Designing a minibinder against a bacterial HIT-like protein

The starting design is a 73-residue minibinder that lays its second helix against the target, a bacterial HIT-like protein, with loops adding contacts on either side.

Target sequence: MDGRCLFCDMVSGAVRAKFVYEDESVFVIRDIAPQAPVHLLVIPKEHVEPASSVQNPGVWSKVLDCAVRTAASLGLDREGYRLVINCGAGAGQTIPHLHIHLLAGRSFRWPPG

Starting binder: SNMTPEEEVNEKADEVIELYKEGGEELSILLYKWYADFQKEIDTDPEFLEAFKEGFERIKKEIGLNVSVEELL

Structure prediction before any mutation:
């Protein structure tokens, strides 16, 4: 899939993926190299590259709401979870399509990183 | 290409391992892209499916990944 976005290809069906959740605006998949017992990727279907380029605040409300509701449906509220957005190469973003890491199932240290 | 399914899959698996060891890449994205490269062949050719499963086991051993290939398939 030359020059195409992996996540957009999942949306179109060109790449098969197992969705934990999907609606008209957002989808959720598992991170295949999980960094926590629960590690999900919450992804807007709209292609928006870095978080700093989001022009429509509705994108934020949809992806963040989905991340929080997914965490609640998995019973993660009591023990807690961490949401991470990597913006740019210095933060480890390697696919230029917005996604939120939902991490849970263990204690997370401060500072992050 | 005159390469066997095993040779094609393993060449790309070597790239995944190398990029992971260099750092700065999300391993999960590398694995999804690797699957995407062979998805059509996996769906239509049992030899590619077996080669992909074996390649995944090799990546797991090299990197210490503790996830089933069934998460991709």
């Amino acid at each position: 899939m030359d020059g195409r976005c992996l996540f957009c290809d999942m949306v179109s069906g060109a790449v098969r993926a197992k969705f934990v959740y999907e609606d008209e605006s957002v989808f959720v998949i598992r991170d295949i190299a999980p960094q926590a017992p629960v590690h999900l990727l919450v992804i807007p279907k709209e292609h928006v590259e870095p978080a700093s380029s989001v022009q429509n605040p509705g994108v934020w409300s949809k992806v963040l709401d989905c991340a929080v509701r997914t965490a609640a449906s998995l019973g993660l509220d009591r023990e807690g979870y961490r949401l991470v957005i990597n913006c740019g190469a210095g933060a480890g973003q390697t696919i230029p399509h917005l996604h939120i890491h939902l991490l849970a199932g263990r204690s997370f240290r401060w500072p992050p990183g | 290409s005159n390469m066997t399914p095993e040779e094609e899959v393993n060449e790309k698996a070597d790239e995944v391992i190398e990029l992971y060891k260099e750092g700065g890449e999300e391993l999960s994205i590398l694995l999804y892209k690797w699957y995407a490269d062979f998805q059509k062949e996996i769906d239509t050719d049992p030899e590619f499916l077996e080669a992909f499963k074996e390649g995944f086991e090799r990546i797991k051993k090299e990197i210490g990944l503790n996830v089933s290939v069934e998460e991709l398939l």

Along this helix, binder Y32 sits among target L6, M10, I29 and I32, while binder Y35, Q39 and D43 meet target R16. Just before the helix, binder E26 reaches target H99. Near the binder's end, V67 and L72 rest against target I32.

All structures and effects described here come from computational predictions assessed at the interface, and none is measured. Each trial makes one or more swaps in the current lead, the best design so far, and is compared with it.

1. Tell me if L72E compromises binding. Prediction: Yes, severely. In the lead, L72 lies in the binder's tail and leans on target I32. With glutamate there, the binder has no reliable placement on the target. Putting a charge beside a greasy isoleucine probably forfeits a useful nonpolar contact.

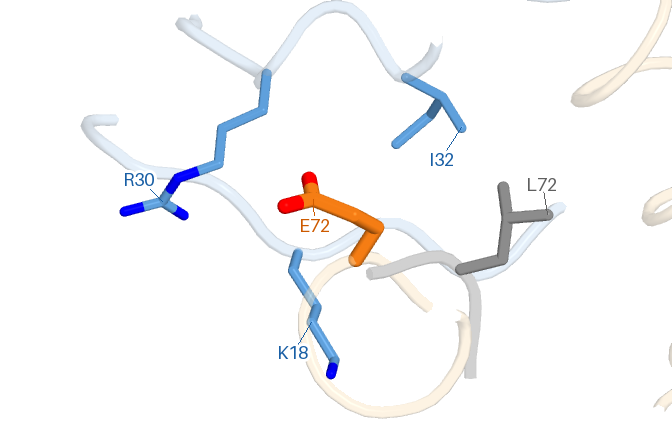
L72E is overlaid on the earlier design's pose near target K18, R30 and I32, with the old side chain gray, the new one orange and target residues blue. The close-ups each come from a single predicted structure, whose polar contacts are dashed; the text counts only contacts that most of the models share.

2. State whether Q39K is favourable or unfavourable for binding. Prediction: Strongly unfavourable. From the second helix, Q39 hydrogen bonds to the backbone of target A14 and R16 and lies against V15 and R16. The lysine variant yields no dependable complex. An amide can both donate and accept hydrogen bonds, whereas lysine only donates, and its positive charge may also be repelled by target R16.

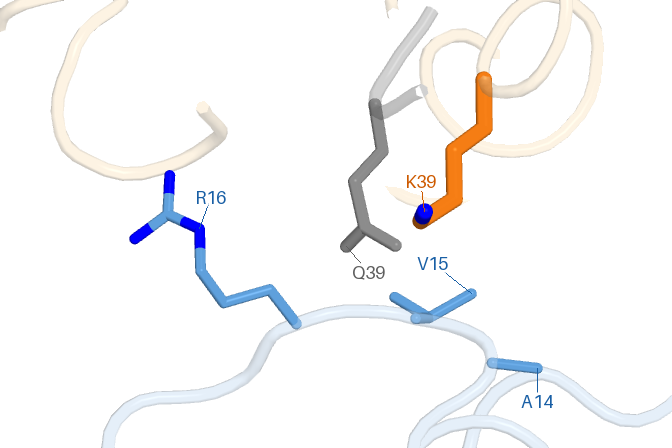
Q39K is shown with target A14, V15 and R16.

3. May I ask whether the E26L variant binds the target less or more avidly than the current lead? Prediction: Less avidly. The loop residue E26 hydrogen bonds to target H99, which a leucine side chain cannot do. The variant's position is uncertain, but the loss suggests that this histidine-bearing site prefers a polar partner.

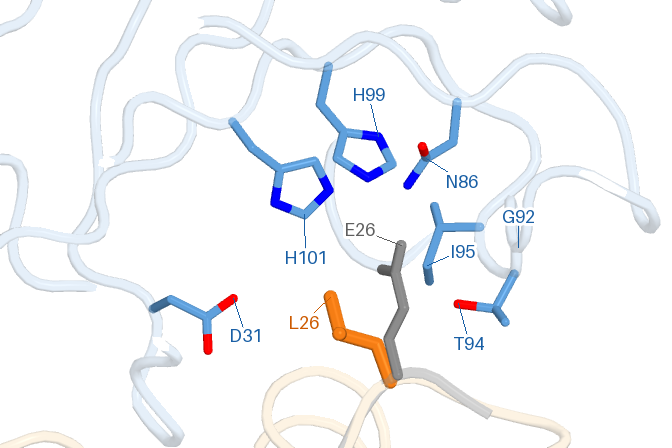
E26L is shown with target D31, N86, G92, T94, H99 and H101.

4. Does the S28Y variant bind the target less well than the current lead? Prediction: Yes, less well. Early in the second helix, S28 fits against target D31 and hydrogen bonds to it and to the backbone of target I32. With tyrosine, no clear arrangement emerges. The hydroxyl survives, but at the end of a bulky ring it is probably too far out to make the same bonds.

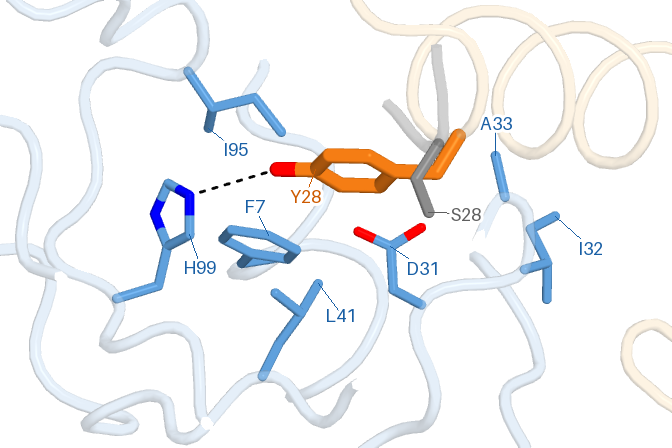
S28Y is shown with target F7, D31, I32 and A33.

5. Tell me if S28H compromises binding. Prediction: Yes, heavily. Histidine can form hydrogen bonds, yet this variant also fails to settle convincingly where serine engages target D31 and I32. With both rings faring poorly, the likely requirement is a small polar side chain that lets the helix sit close.

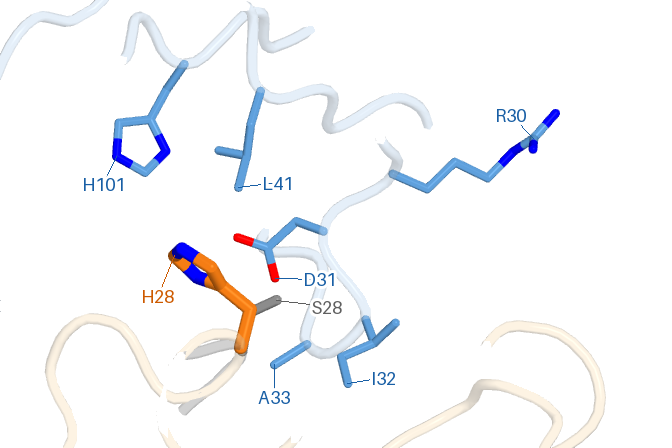
S28H is shown with target R30, D31, I32 and A33.

6. State whether Y32E+L72K is favourable or unfavourable for binding. Prediction: Very unfavourable. In the lead, Y32 nestles among target L6, M10, I29 and I32 and hydrogen bonds to the backbone of R30, while L72 covers target I32. The variant cannot be placed with confidence. Both swaps bring charge to nonpolar surfaces, and this trial cannot divide the cost between them.

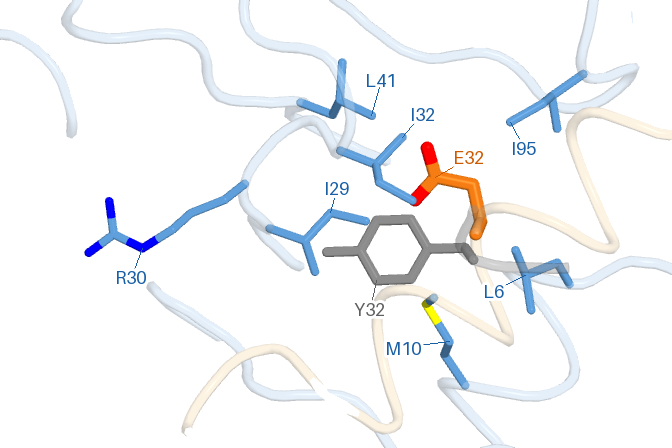
Y32E is shown with target L6, M10, I29, R30 and I32.

7. Would the Y32I variant bind the target less or more avidly than the current lead? Prediction: Far less avidly. Isoleucine keeps this helix position nonpolar, but the modelled complex becomes unreliable, so greasiness alone seems insufficient. Being short and branched next to the backbone, it may not reach into the patch around target L6 and I29 as tyrosine does.

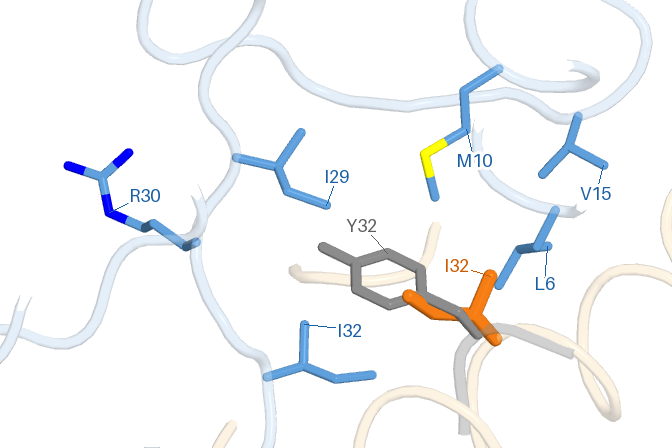
Y32I is shown with target L6, M10, V15, I29 and I32.

8. Does the E26Q+D43E variant bind the target less well than the current lead? Prediction: Yes, less well. Q26 hydrogen bonds to target H101 instead of H99, and the longer E43, on the second helix, retains the salt bridge to target R16. Elsewhere, binder S28 loses its bond to the backbone of target I32, and binder Y35 its bond to target R16. These mild swaps may shift the helix, though neither can be singled out.

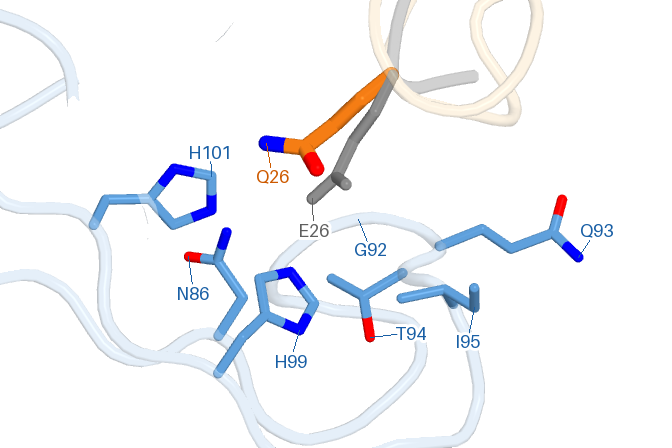
E26Q is shown with target N86, T94, H99 and H101.

9. Tell me if E25D+Y32F compromises binding. Prediction: Yes, it weakens it. In the loop, D25 still touches target T94, and F32 keeps tyrosine's nonpolar neighbours. The visible loss is the hydrogen bond to the backbone of target R30, since phenylalanine has no hydroxyl. That may contribute, but so may the shorter side chain at binder position 25.

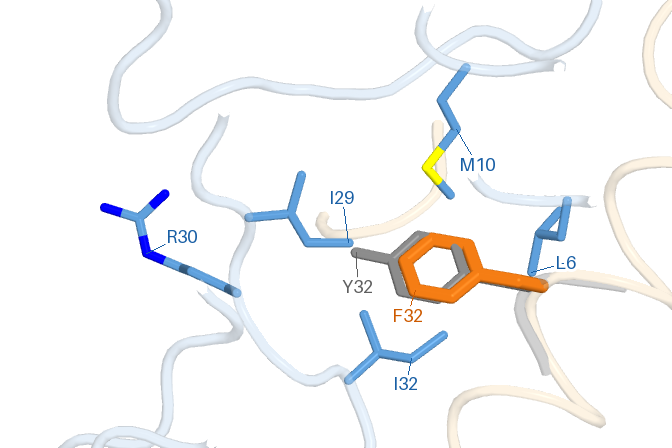
Y32F is shown with target L6, M10, I29, R30 and I32.

10. State whether V67S is favourable or unfavourable for binding. Prediction: Favourable. In the binder's closing loop, valine lies against target I32 and P34. Serine gives up P34, stays against I32 and adds a hydrogen bond to its backbone. Satisfying that backbone group appears to be worth more than the lost nonpolar contact. V67S is carried forward in the new lead.

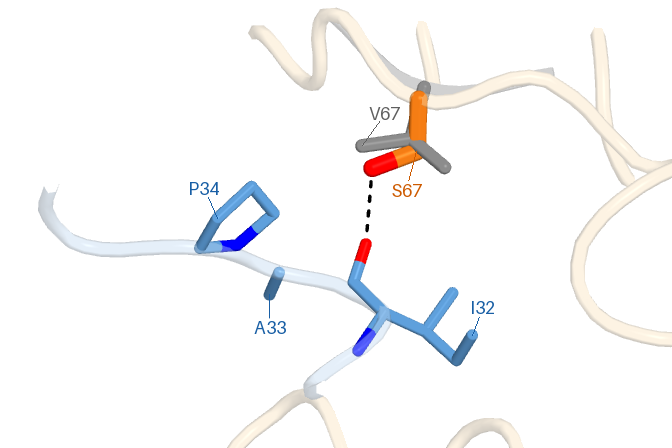
V67S is shown with target I32, A33 and P34.

11. May I ask whether the Y32M variant binds the target less or more avidly than the current lead? Prediction: About equally avidly. Methionine reaches target L6, I29 and I32, but loses M10 and the bond to the R30 backbone. Binder S28, F56 and S67 also lose contacts with target I32. In exchange, binder E25 bonds to target T94, and binder E26 bonds to target N86 and touches G92. A long, flexible nonpolar chain can apparently stand in for tyrosine, so the hydroxyl is not indispensable. The lead keeps Y32.

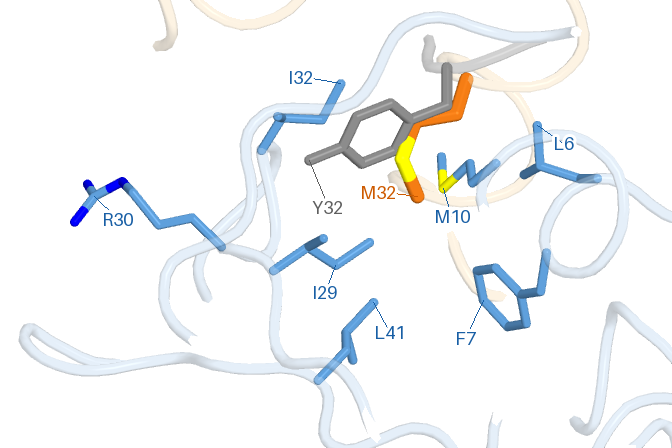
Y32M is shown with target L6, F7, M10, I29, R30 and I32.

12. Does the G24N+A36G variant bind the target less well than the current lead? Prediction: No, about as well. Binder loop position 24 only grazes target T94, whether glycine or asparagine. On the second helix, removing the methyl group of A36 leaves little contact with target V15. That contact seems minor, unless the swaps offset each other. Neither is kept.

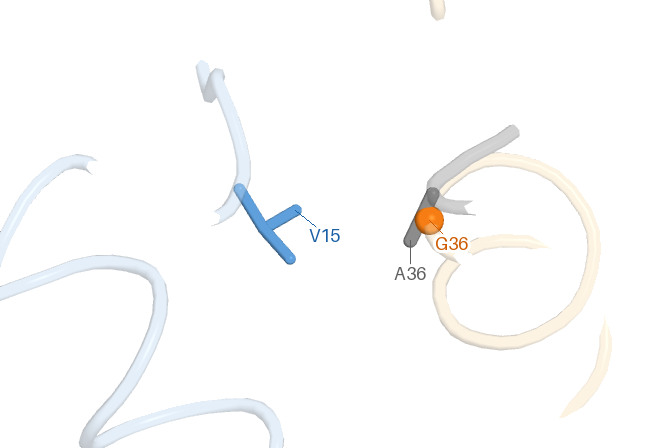
A36G is shown with target V15.

13. Tell me if Y32E on its own compromises binding. Prediction: Yes, drastically. Glutamate replaces the ring that lies among target L6, M10, I29 and I32, and no trustworthy complex results. This swap is therefore damaging even without L72K, probably because burying a carboxylate among nonpolar side chains strips away its water with little compensation.

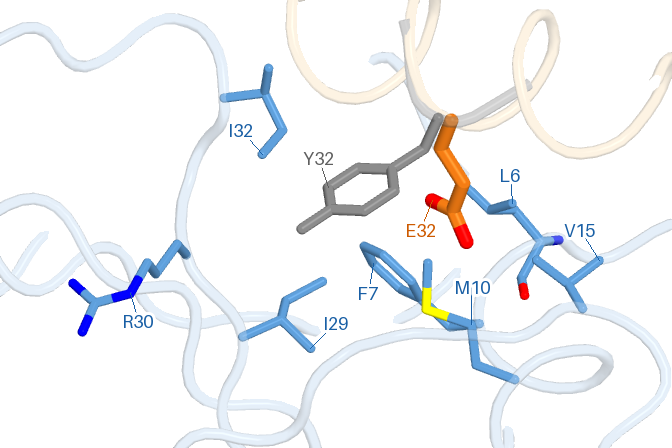
Y32E is overlaid on the earlier design's pose near target L6, M10, I29 and I32.

14. State whether G23N+E25Q is favourable or unfavourable for binding. Prediction: Strongly favourable. Binder position 23, in the first helix, has no lasting target contact before or after, and Q25 rests on target T94 as glutamate does. Their neighbour E26, however, gains hydrogen bonds to target N86 and the T94 backbone and presses against H99. Binder F56 and S67 stop packing against target I32. The pair may seat the loop better around E26, though neither swap can take the credit alone. Both join V67S in the new lead.

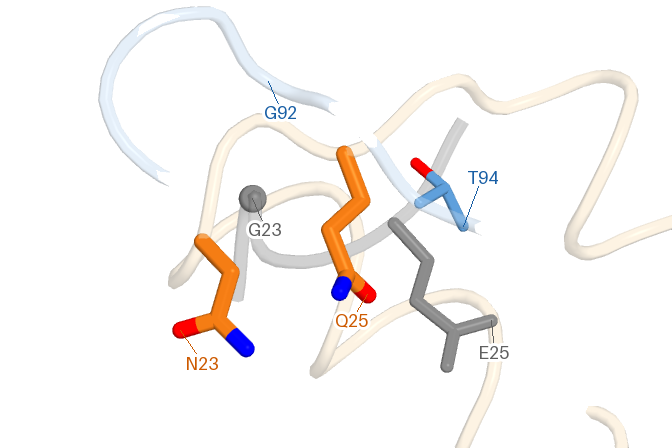
G23N+E25Q is shown with target G92 and T94.

15. Would the K33Y+Y35Q variant bind the target less or more avidly than the current lead? Prediction: Less avidly. Both swaps lie on the second helix. Y33 keeps lysine's contact with target L6 and adds I95, but Q35 merely brushes target V15 and R16, losing tyrosine's hydrogen bond to R16. The backbone of binder L73 picks up a bond to that arginine. The gains may not repay the loss at position 35, although the swaps are not tested separately.

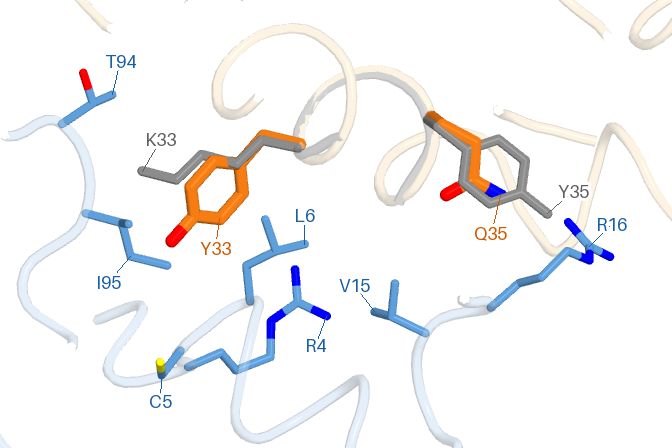
K33Y+Y35Q is shown with target L6, V15, R16 and I95.

16. Does the F48V variant bind the target less well than the current lead? Prediction: No, roughly as well. This position lies in the binder's third helix, and neither side chain makes sustained contact with the target, which probably explains the indifference. The lead keeps F48.

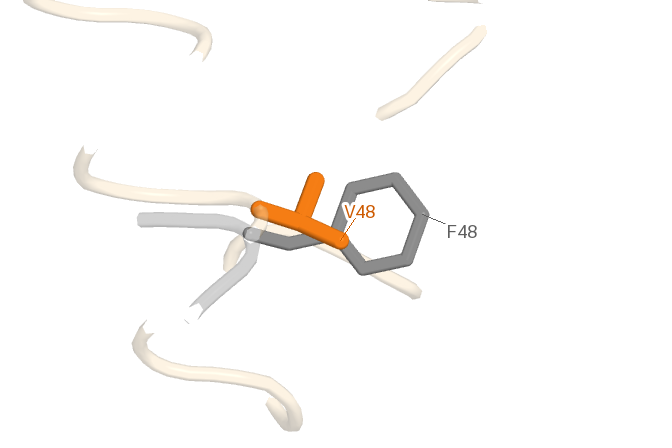
F48V is shown with no target residue close enough to draw.

The best design overall carries G23N+E25Q+V67S. It is predicted to bind far better than the start, with a confidently modelled interface.

Final binder: SNMTPEEEVNEKADEVIELYKENGQELSILLYKWYADFQKEIDTDPEFLEAFKEGFERIKKEIGLNSSVEELL

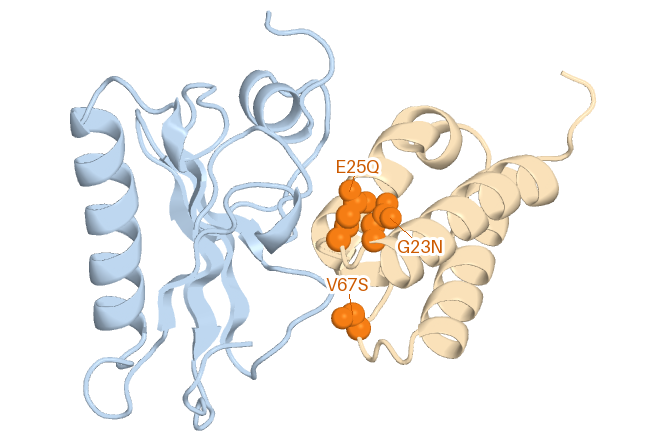
The whole final complex is shown with the target pale blue, the binder pale orange and the side chains that differ from the start as orange spheres.

Against this target, the predictions favour a nonpolar centre flanked by well-placed hydrogen bonds. Binder position 32 needs an uncharged side chain that reaches the patch around target L6, I29 and I32: tyrosine or methionine serves, while isoleucine and glutamate do not. Binder L72 is best left nonpolar against target I32.

Around that centre, the predictions favour small serines at binder positions 28 and 67, both bonding to the backbone of target I32. They favour glutamate at 26, which in the final model bonds to target N86, T94, H99 and H101, with binder N23 and Q25 together nearby. Facing target R16, they favour keeping binder Q39 and, on less direct evidence, Y35 and D43. The swaps to avoid are those that put charge on the nonpolar contacts, a ring at 28, leucine at 26 or lysine at 39.